# Designing a nanobody against a spore coat protein

The target is a spore coat protein from Bacillota, or possibly one domain of it. The binding site is mostly helical, with hydrophobic side chains bordered by polar and charged ones.

Target sequence: MPQLSDKDIMGDLLSGIKHISEGYHTAILESSDNNLRQTFKSMHDDQINQAKILFDAMYARGWYSVEPASPSGMIPERRF

Starting nanobody: EVQLVESGGGLVQAGGSLRLSCVASGINLENSVLAWYRQPPGNERDWVATILGTYIKYADSVKGRFTVSRDNAKNTLYLQMNSLEPEDTATYYCWDFVNDIWGQGTLVTVSS

Numbering is sequential along each chain, not by an antibody scheme. All structures and effects here come from computer prediction, not measurement. Each candidate makes substitutions in the nanobody and is compared with the baseline, the best design so far.

## Y55->F

Y55, in CDR2, lies against target L13, G16, I17 and I20. Does Y55->F compromise binding?

Prediction: No, binding is intact. Phenylalanine touches target I17, I20 and Q47, suggesting that the hydroxyl is dispensable. The baseline stands.

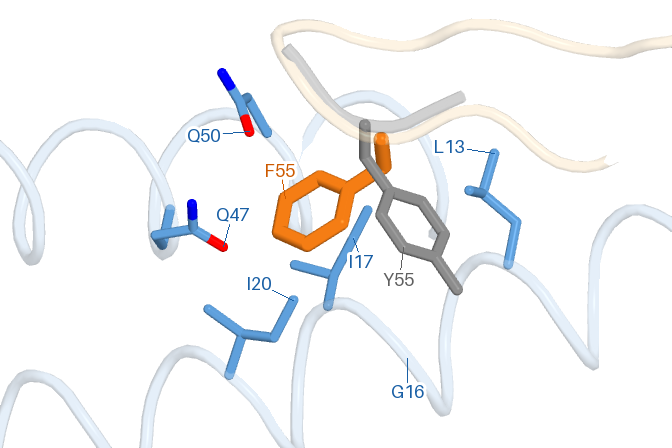
Y55->F near target I17, I20 and Q47, with the old side chain gray, the new one orange and target residues blue. Throughout, dashed lines are the polar contacts of just the one model drawn; a bond that most other predictions lack is treated as absent in the text.

## L52->D, G53->L, Y55->V and K57->T

In CDR2, L52 contacts target L13, I17, Q50 and L54, G53 grazes Q50, Y55 covers the L13 to I20 patch, and K57 pairs with D12. If the baseline acquires all four substitutions, which way does binding move?

Prediction: Probably nowhere, so none is kept. D52 and V55 cover less surface and the salt bridge disappears. New contacts may compensate, including L53 with target D46 and Q50, and a hydrogen bond from binder T54 to target Q47.

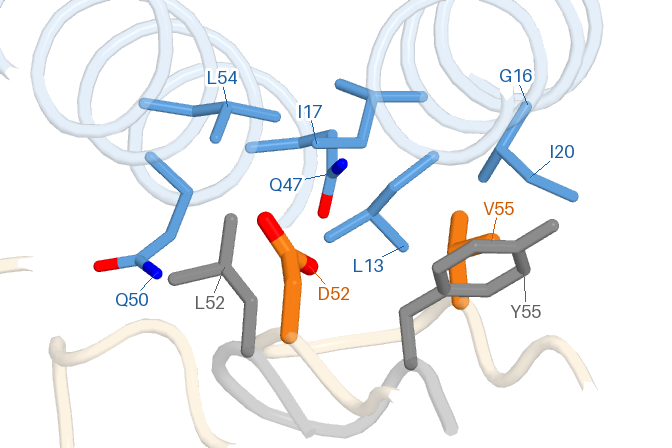
Y55->V and L52->D near target L13, I17 and Q50.

## F97->I

F97, in CDR3, nestles among target M10, L54, A57, M58, R61 and W63, and its backbone hydrogen-bonds to R61. Say we engineer in F97->I. Gain, loss or no real change?

Prediction: Loss. No reliable complex emerges. Isoleucine is hydrophobic too, but its shorter, branched shape probably fills this pocket poorly.

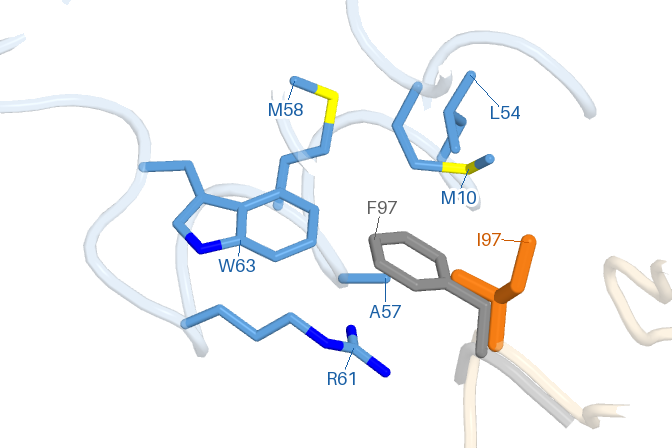
F97->I among target M10, L54, M58 and W63.

## K57->N

K57 forms a salt bridge with target D12. What is the binding outcome of K57->N?

Prediction: An improvement, and N57 joins the baseline. Asparagine only brushes target D12 and L13, so the contacts do not explain the gain. An exposed salt bridge may contribute little, since water competes for both charges.

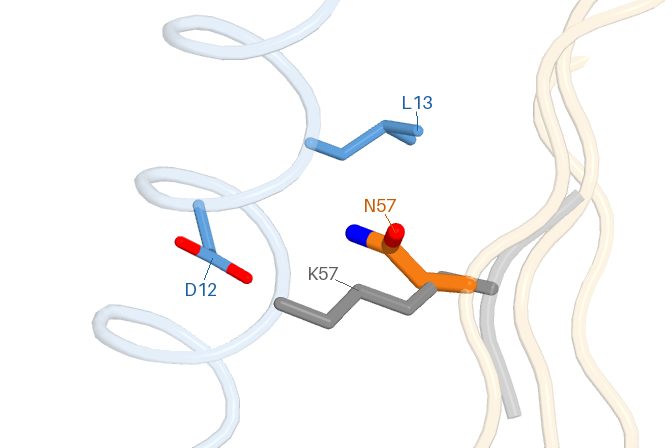
K57->N beside target D12 and L13.

## W95->K

W95, in CDR3, rests on target D6 and M10. Does binding rise after W95->K?

Prediction: No, it falls, and the binder's placement becomes uncertain. Lysine could in principle pair with target D6, but probably cannot replace the broad ring's packing.

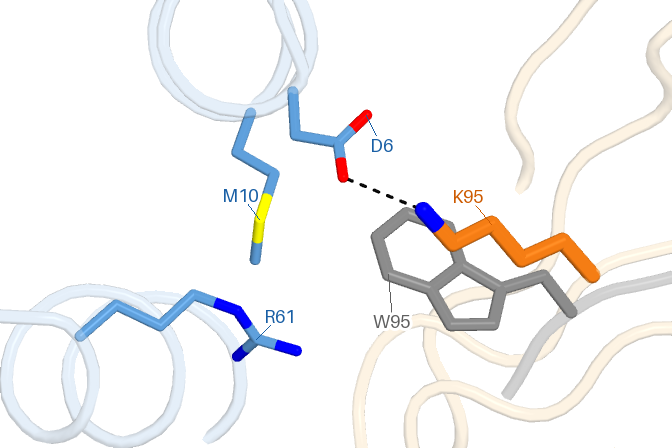
W95->K near target D6 and M10.

## D100->W

In this baseline, CDR3's D100 makes only slight contact with target R61. Does D100->W compromise binding?

Prediction: Yes, severely, with no dependable binding arrangement. Tryptophan removes a negative charge beside the arginine and adds considerable bulk, either of which could be responsible.

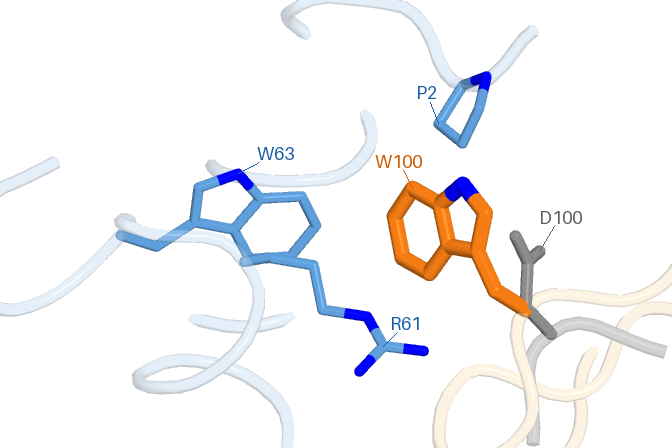
D100->W near target R61 and W63.

## V33->G, G53->Q, N57->H and V98->K

V33, in CDR1, contacts target M10 and L54. G53 grazes target Q50, N57 grazes D12 and L13, and CDR3's V98 grazes I53 and A57. With all four substitutions, which way does binding move?

Prediction: Sharply downward, most likely. The complex cannot be modelled with confidence. Losing valine's hydrophobic packing at 33 is a plausible cause, but no substitution is isolated.

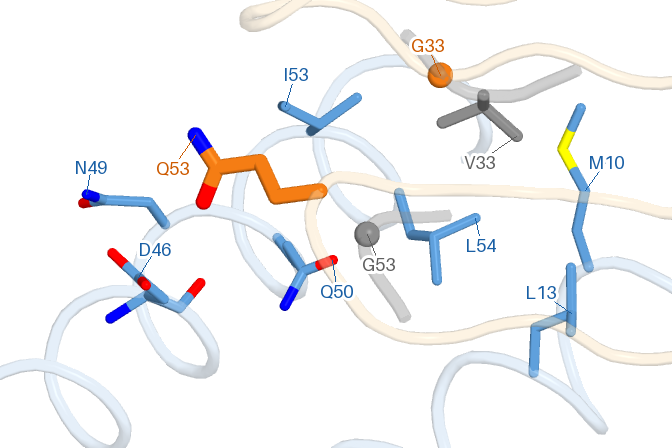
V33->G and G53->Q near target M10, Q50 and L54.

## F97->G

F97 occupies the pocket lined by target M10, L54, M58 and W63. Say we introduce F97->G. Gain, loss or no real change?

Prediction: A large loss, without a credible docked structure. Glycine presumably empties the pocket and loosens the loop, consistent with a greater cost than isoleucine's.

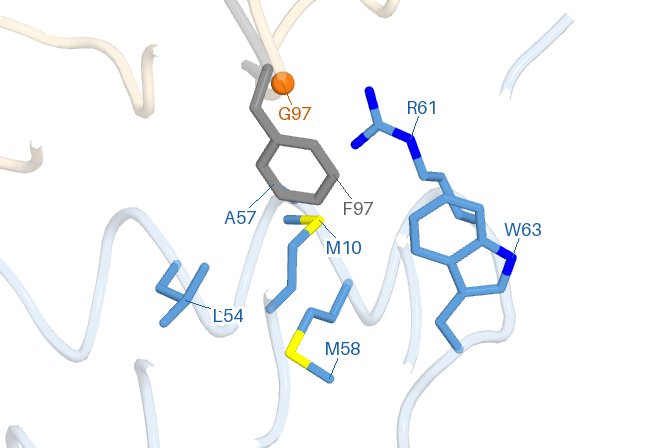
F97->G among target M10, L54, M58 and W63.

## L52->P, N57->K, F97->Y and D100->R

L52 contacts target I17, Q50 and L54, and F97 fills its pocket. N57 lightly touches target D12 and L13, as D100 does R61. What is the outcome of these substitutions together?

Prediction: A steep reduction, leaving no trustworthy complex. Proline may distort CDR2, tyrosine may crowd the pocket, and arginine may repel target R61. Their effects cannot be separated.

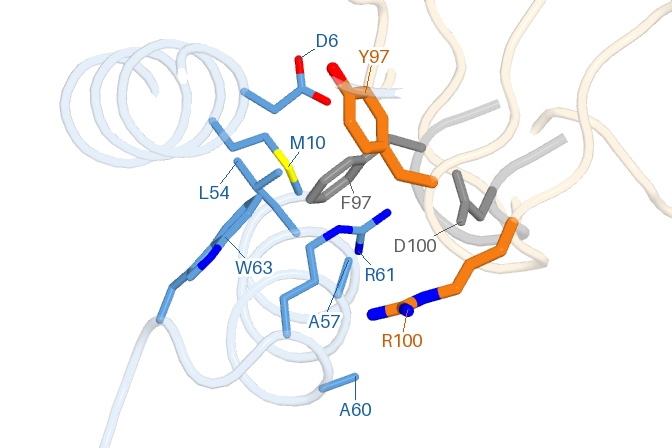
F97->Y and D100->R near target M10, R61 and W63.

## G53->P

G53 makes only glancing contact with target Q50. Does binding rise after G53->P?

Prediction: Yes, it rises, and P53 enters the baseline. Proline sits against target Q50, which also gains hydrogen bonds from binder T54. Binder L52 trades target L54 for L13. The rigid ring may hold CDR2 in a favorable shape.

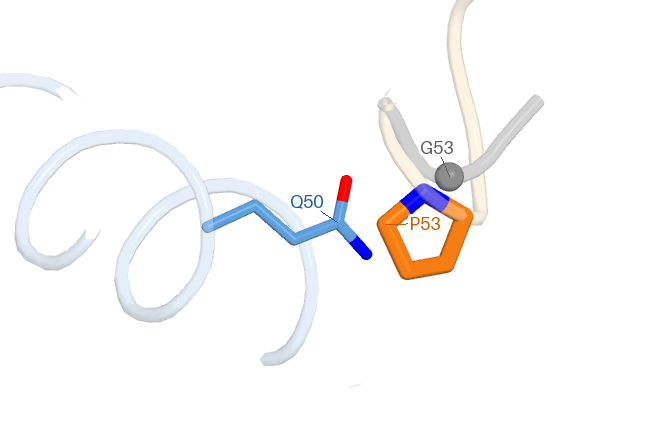
G53->P beside target Q50.

## S32->R, Y55->W, F97->M and D100->E

S32, in CDR1, grazes target I53. Y55 covers the target's L13 to I20 patch, F97 fills its pocket, and D100 now forms a salt bridge with target R61. Do these substitutions compromise binding?

Prediction: Yes, greatly. E100 keeps the salt bridge and R32 finds no steady partner. M97 misses target L54, W55 and L52 both lose target I17, and V33 loses target M10. Poorer hydrophobic packing may be the cause, though no single substitution can be blamed.

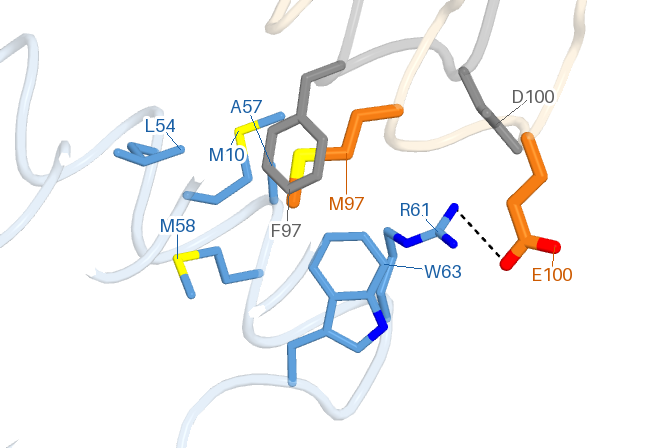
F97->M and D100->E near target L54, R61 and W63.

## L34->I, P53->G, N57->K and D100->N

L34, in CDR1, has no stable target contact. P53 meets target Q50, N57 brushes D12 and L13, and D100 pairs with R61. If the baseline takes all four substitutions, where does binding go?

Prediction: Far downward, most likely, with no settled placement. The candidate undoes two earlier gains and neutralizes the charge facing target R61, all of which may contribute.

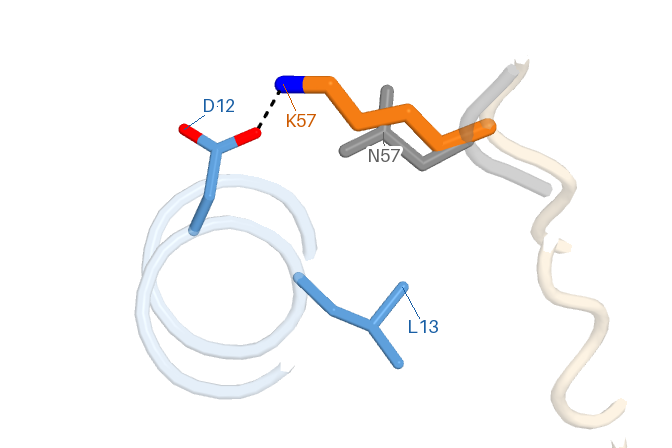
N57->K beside target D12 and L13.

## N28->T

N28, in CDR1, makes no lasting contact with the target. Say we make N28->T. Gain, loss or no real change?

Prediction: No real change, and N28 stays. Threonine also finds no partner. The salt bridge from binder D100 to target R61 drops out, hinting that it is not essential.

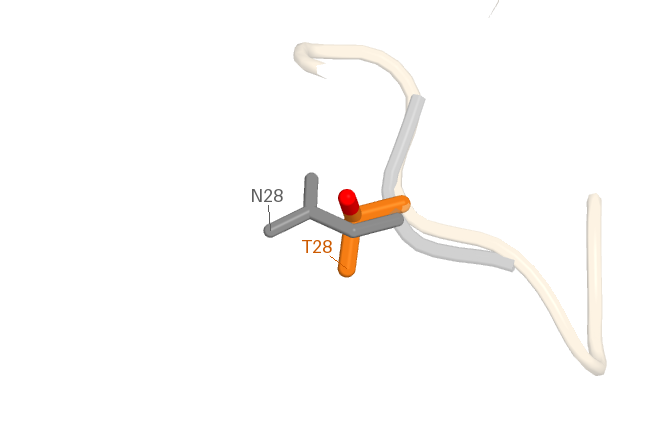
N28->T, with no target residue close enough to draw.

## V33->K

V33 sits against target M10 and L54. What is the binding outcome of V33->K?

Prediction: A large reduction, and no convincing complex forms. A long, charged side chain probably fits badly against these two hydrophobic residues.

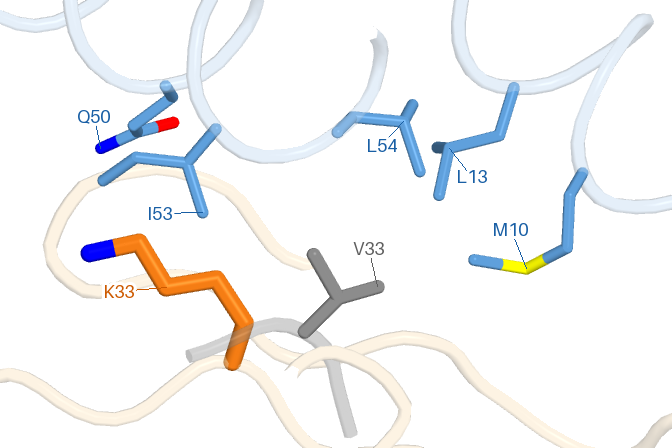
V33->K near target M10 and L54.

## L52->F

L52 now contacts target L13, I17 and Q50. Does binding rise after L52->F?

Prediction: No, it falls steeply, and the binder has no well-defined position. The rigid ring may be too bulky for the space leucine occupies.

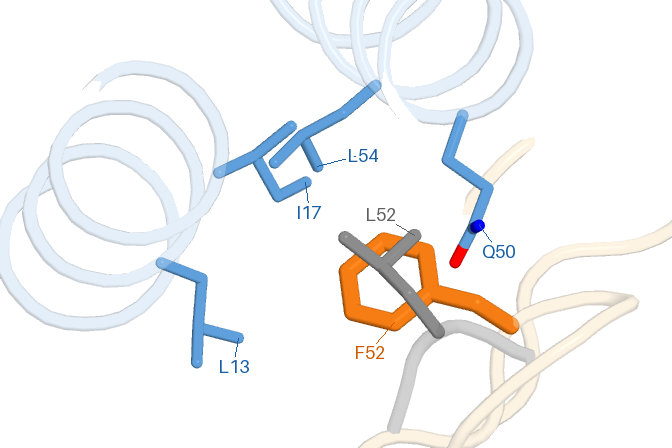
L52->F near target L13, I17, Q50 and L54.

## Y55->R

Y55 lies across target L13, G16, I17 and I20. Does Y55->R compromise binding?

Prediction: Yes. Arginine keeps target L13 and G16 but loses both isoleucines. That lost packing probably outweighs a new hydrogen bond from binder T54 to target Q47.

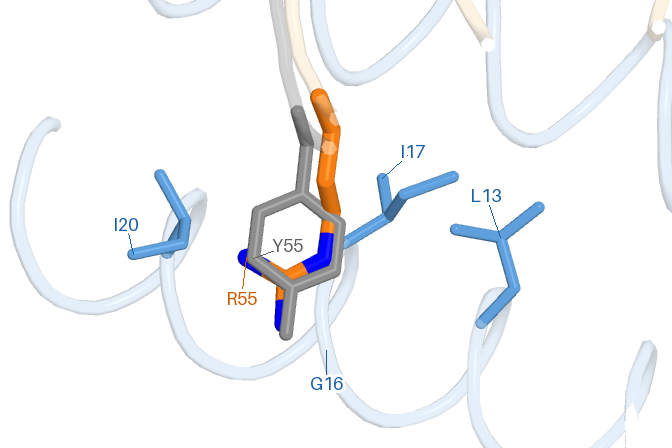
Y55->R near target L13, G16, I17 and I20.

## S32->T, L34->M, P53->G and Y55->H

S32 skims target I53, L34 has no steady partner, P53 meets target Q50, and Y55 covers the L13 to I20 patch. With all four substitutions, which way does binding move?

Prediction: Upward, most likely, and all four enter the baseline. H55 keeps target I17 and I20 while hydrogen-bonding to Q47 and Q50. Binder L52 shifts from target L13 back to L54, whereas T32, M34 and G53 touch little or nothing. Histidine's mix of packing and polarity is an appealing explanation, but the credit belongs to the set.

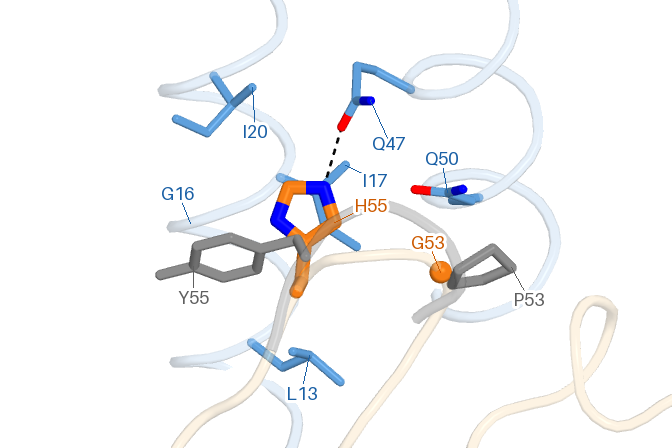
Y55->H and P53->G near target I17, I20, Q47 and Q50.

## L52->N

L52 contacts target I17, Q50 and L54. Say we engineer in L52->N. Gain, loss or no real change?

Prediction: A large loss. Asparagine keeps those neighbors, adds target L13 and hydrogen-bonds to Q50, while binder H55 loses its bond to Q50. Burying a polar amide may be costly, but D52 was tolerated alongside other CDR2 substitutions, so any penalty seems to depend on context.

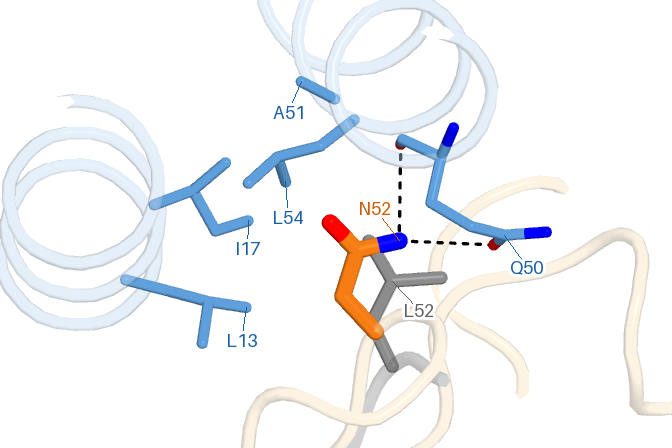
L52->N near target I17, Q50 and L54.

## L52->A

L52 spans target I17, Q50 and L54. What is the binding outcome of L52->A?

Prediction: A reduction. Alanine reaches only target L13, and binder H55 again loses its bond to target Q50. The small side chain probably leaves a gap that a new backbone bond from binder G53 to Q50 cannot offset.

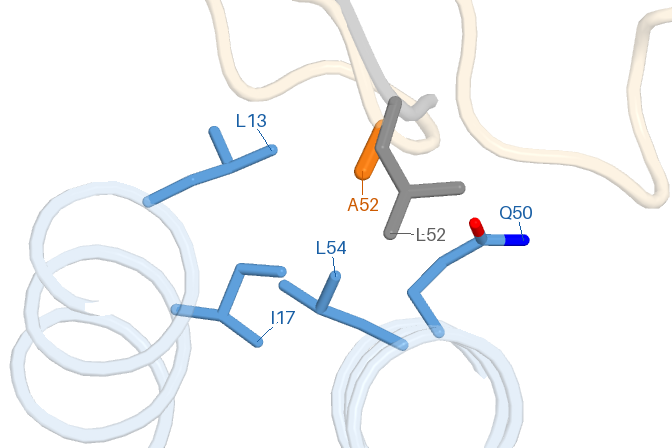
L52->A near target L13, I17, Q50 and L54.

## What the target wants from a binder

The best design carries S32->T, L34->M, Y55->H and K57->N, with position 53 back at glycine. Its predicted binding is far better than the starting design's, although the modelled interface is only moderately confident.

Final sequence: EVQLVESGGGLVQAGGSLRLSCVASGINLENTVMAWYRQPPGNERDWVATILGTHINYADSVKGRFTVSRDNAKNTLYLQMNSLEPEDTATYYCWDFVNDIWGQGTLVTVSS

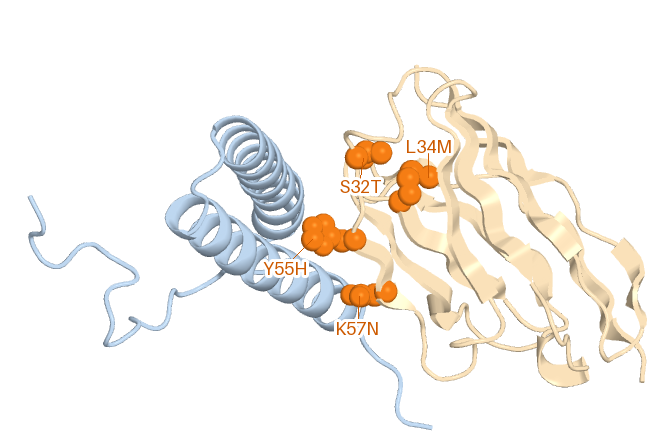
The final complex, with the target pale blue, the binder pale orange and side chains that differ from the start as orange spheres.

The predictions favor closely fitted hydrophobic side chains at the center: phenylalanine at binder position 97 in the pocket around target M10, L54, M58 and W63, valine at 33 against M10 and L54, leucine at 52 against I17 and L54, and tryptophan at 95 beside D6. In the binder's framework, W47 covers target L4 and I9, while Y37 and D46 hydrogen-bond to target D6 and Q3, though none of these three is tested.

At the edges, the predictions favor a side chain at 55 that retains target I17, with histidine also reaching Q47 and Q50 in the best combination. They prefer asparagine to lysine at 57 and retain aspartate at 100 near target R61. Proline helps at 53 in one background but is not required.

They disfavor lysine at 33 or 95, arginine at 55, tryptophan at 100, smaller side chains at 97, and lone replacements of L52 with phenylalanine, asparagine or alanine. Extra hydrogen bonds and salt bridges do not by themselves improve predicted binding here.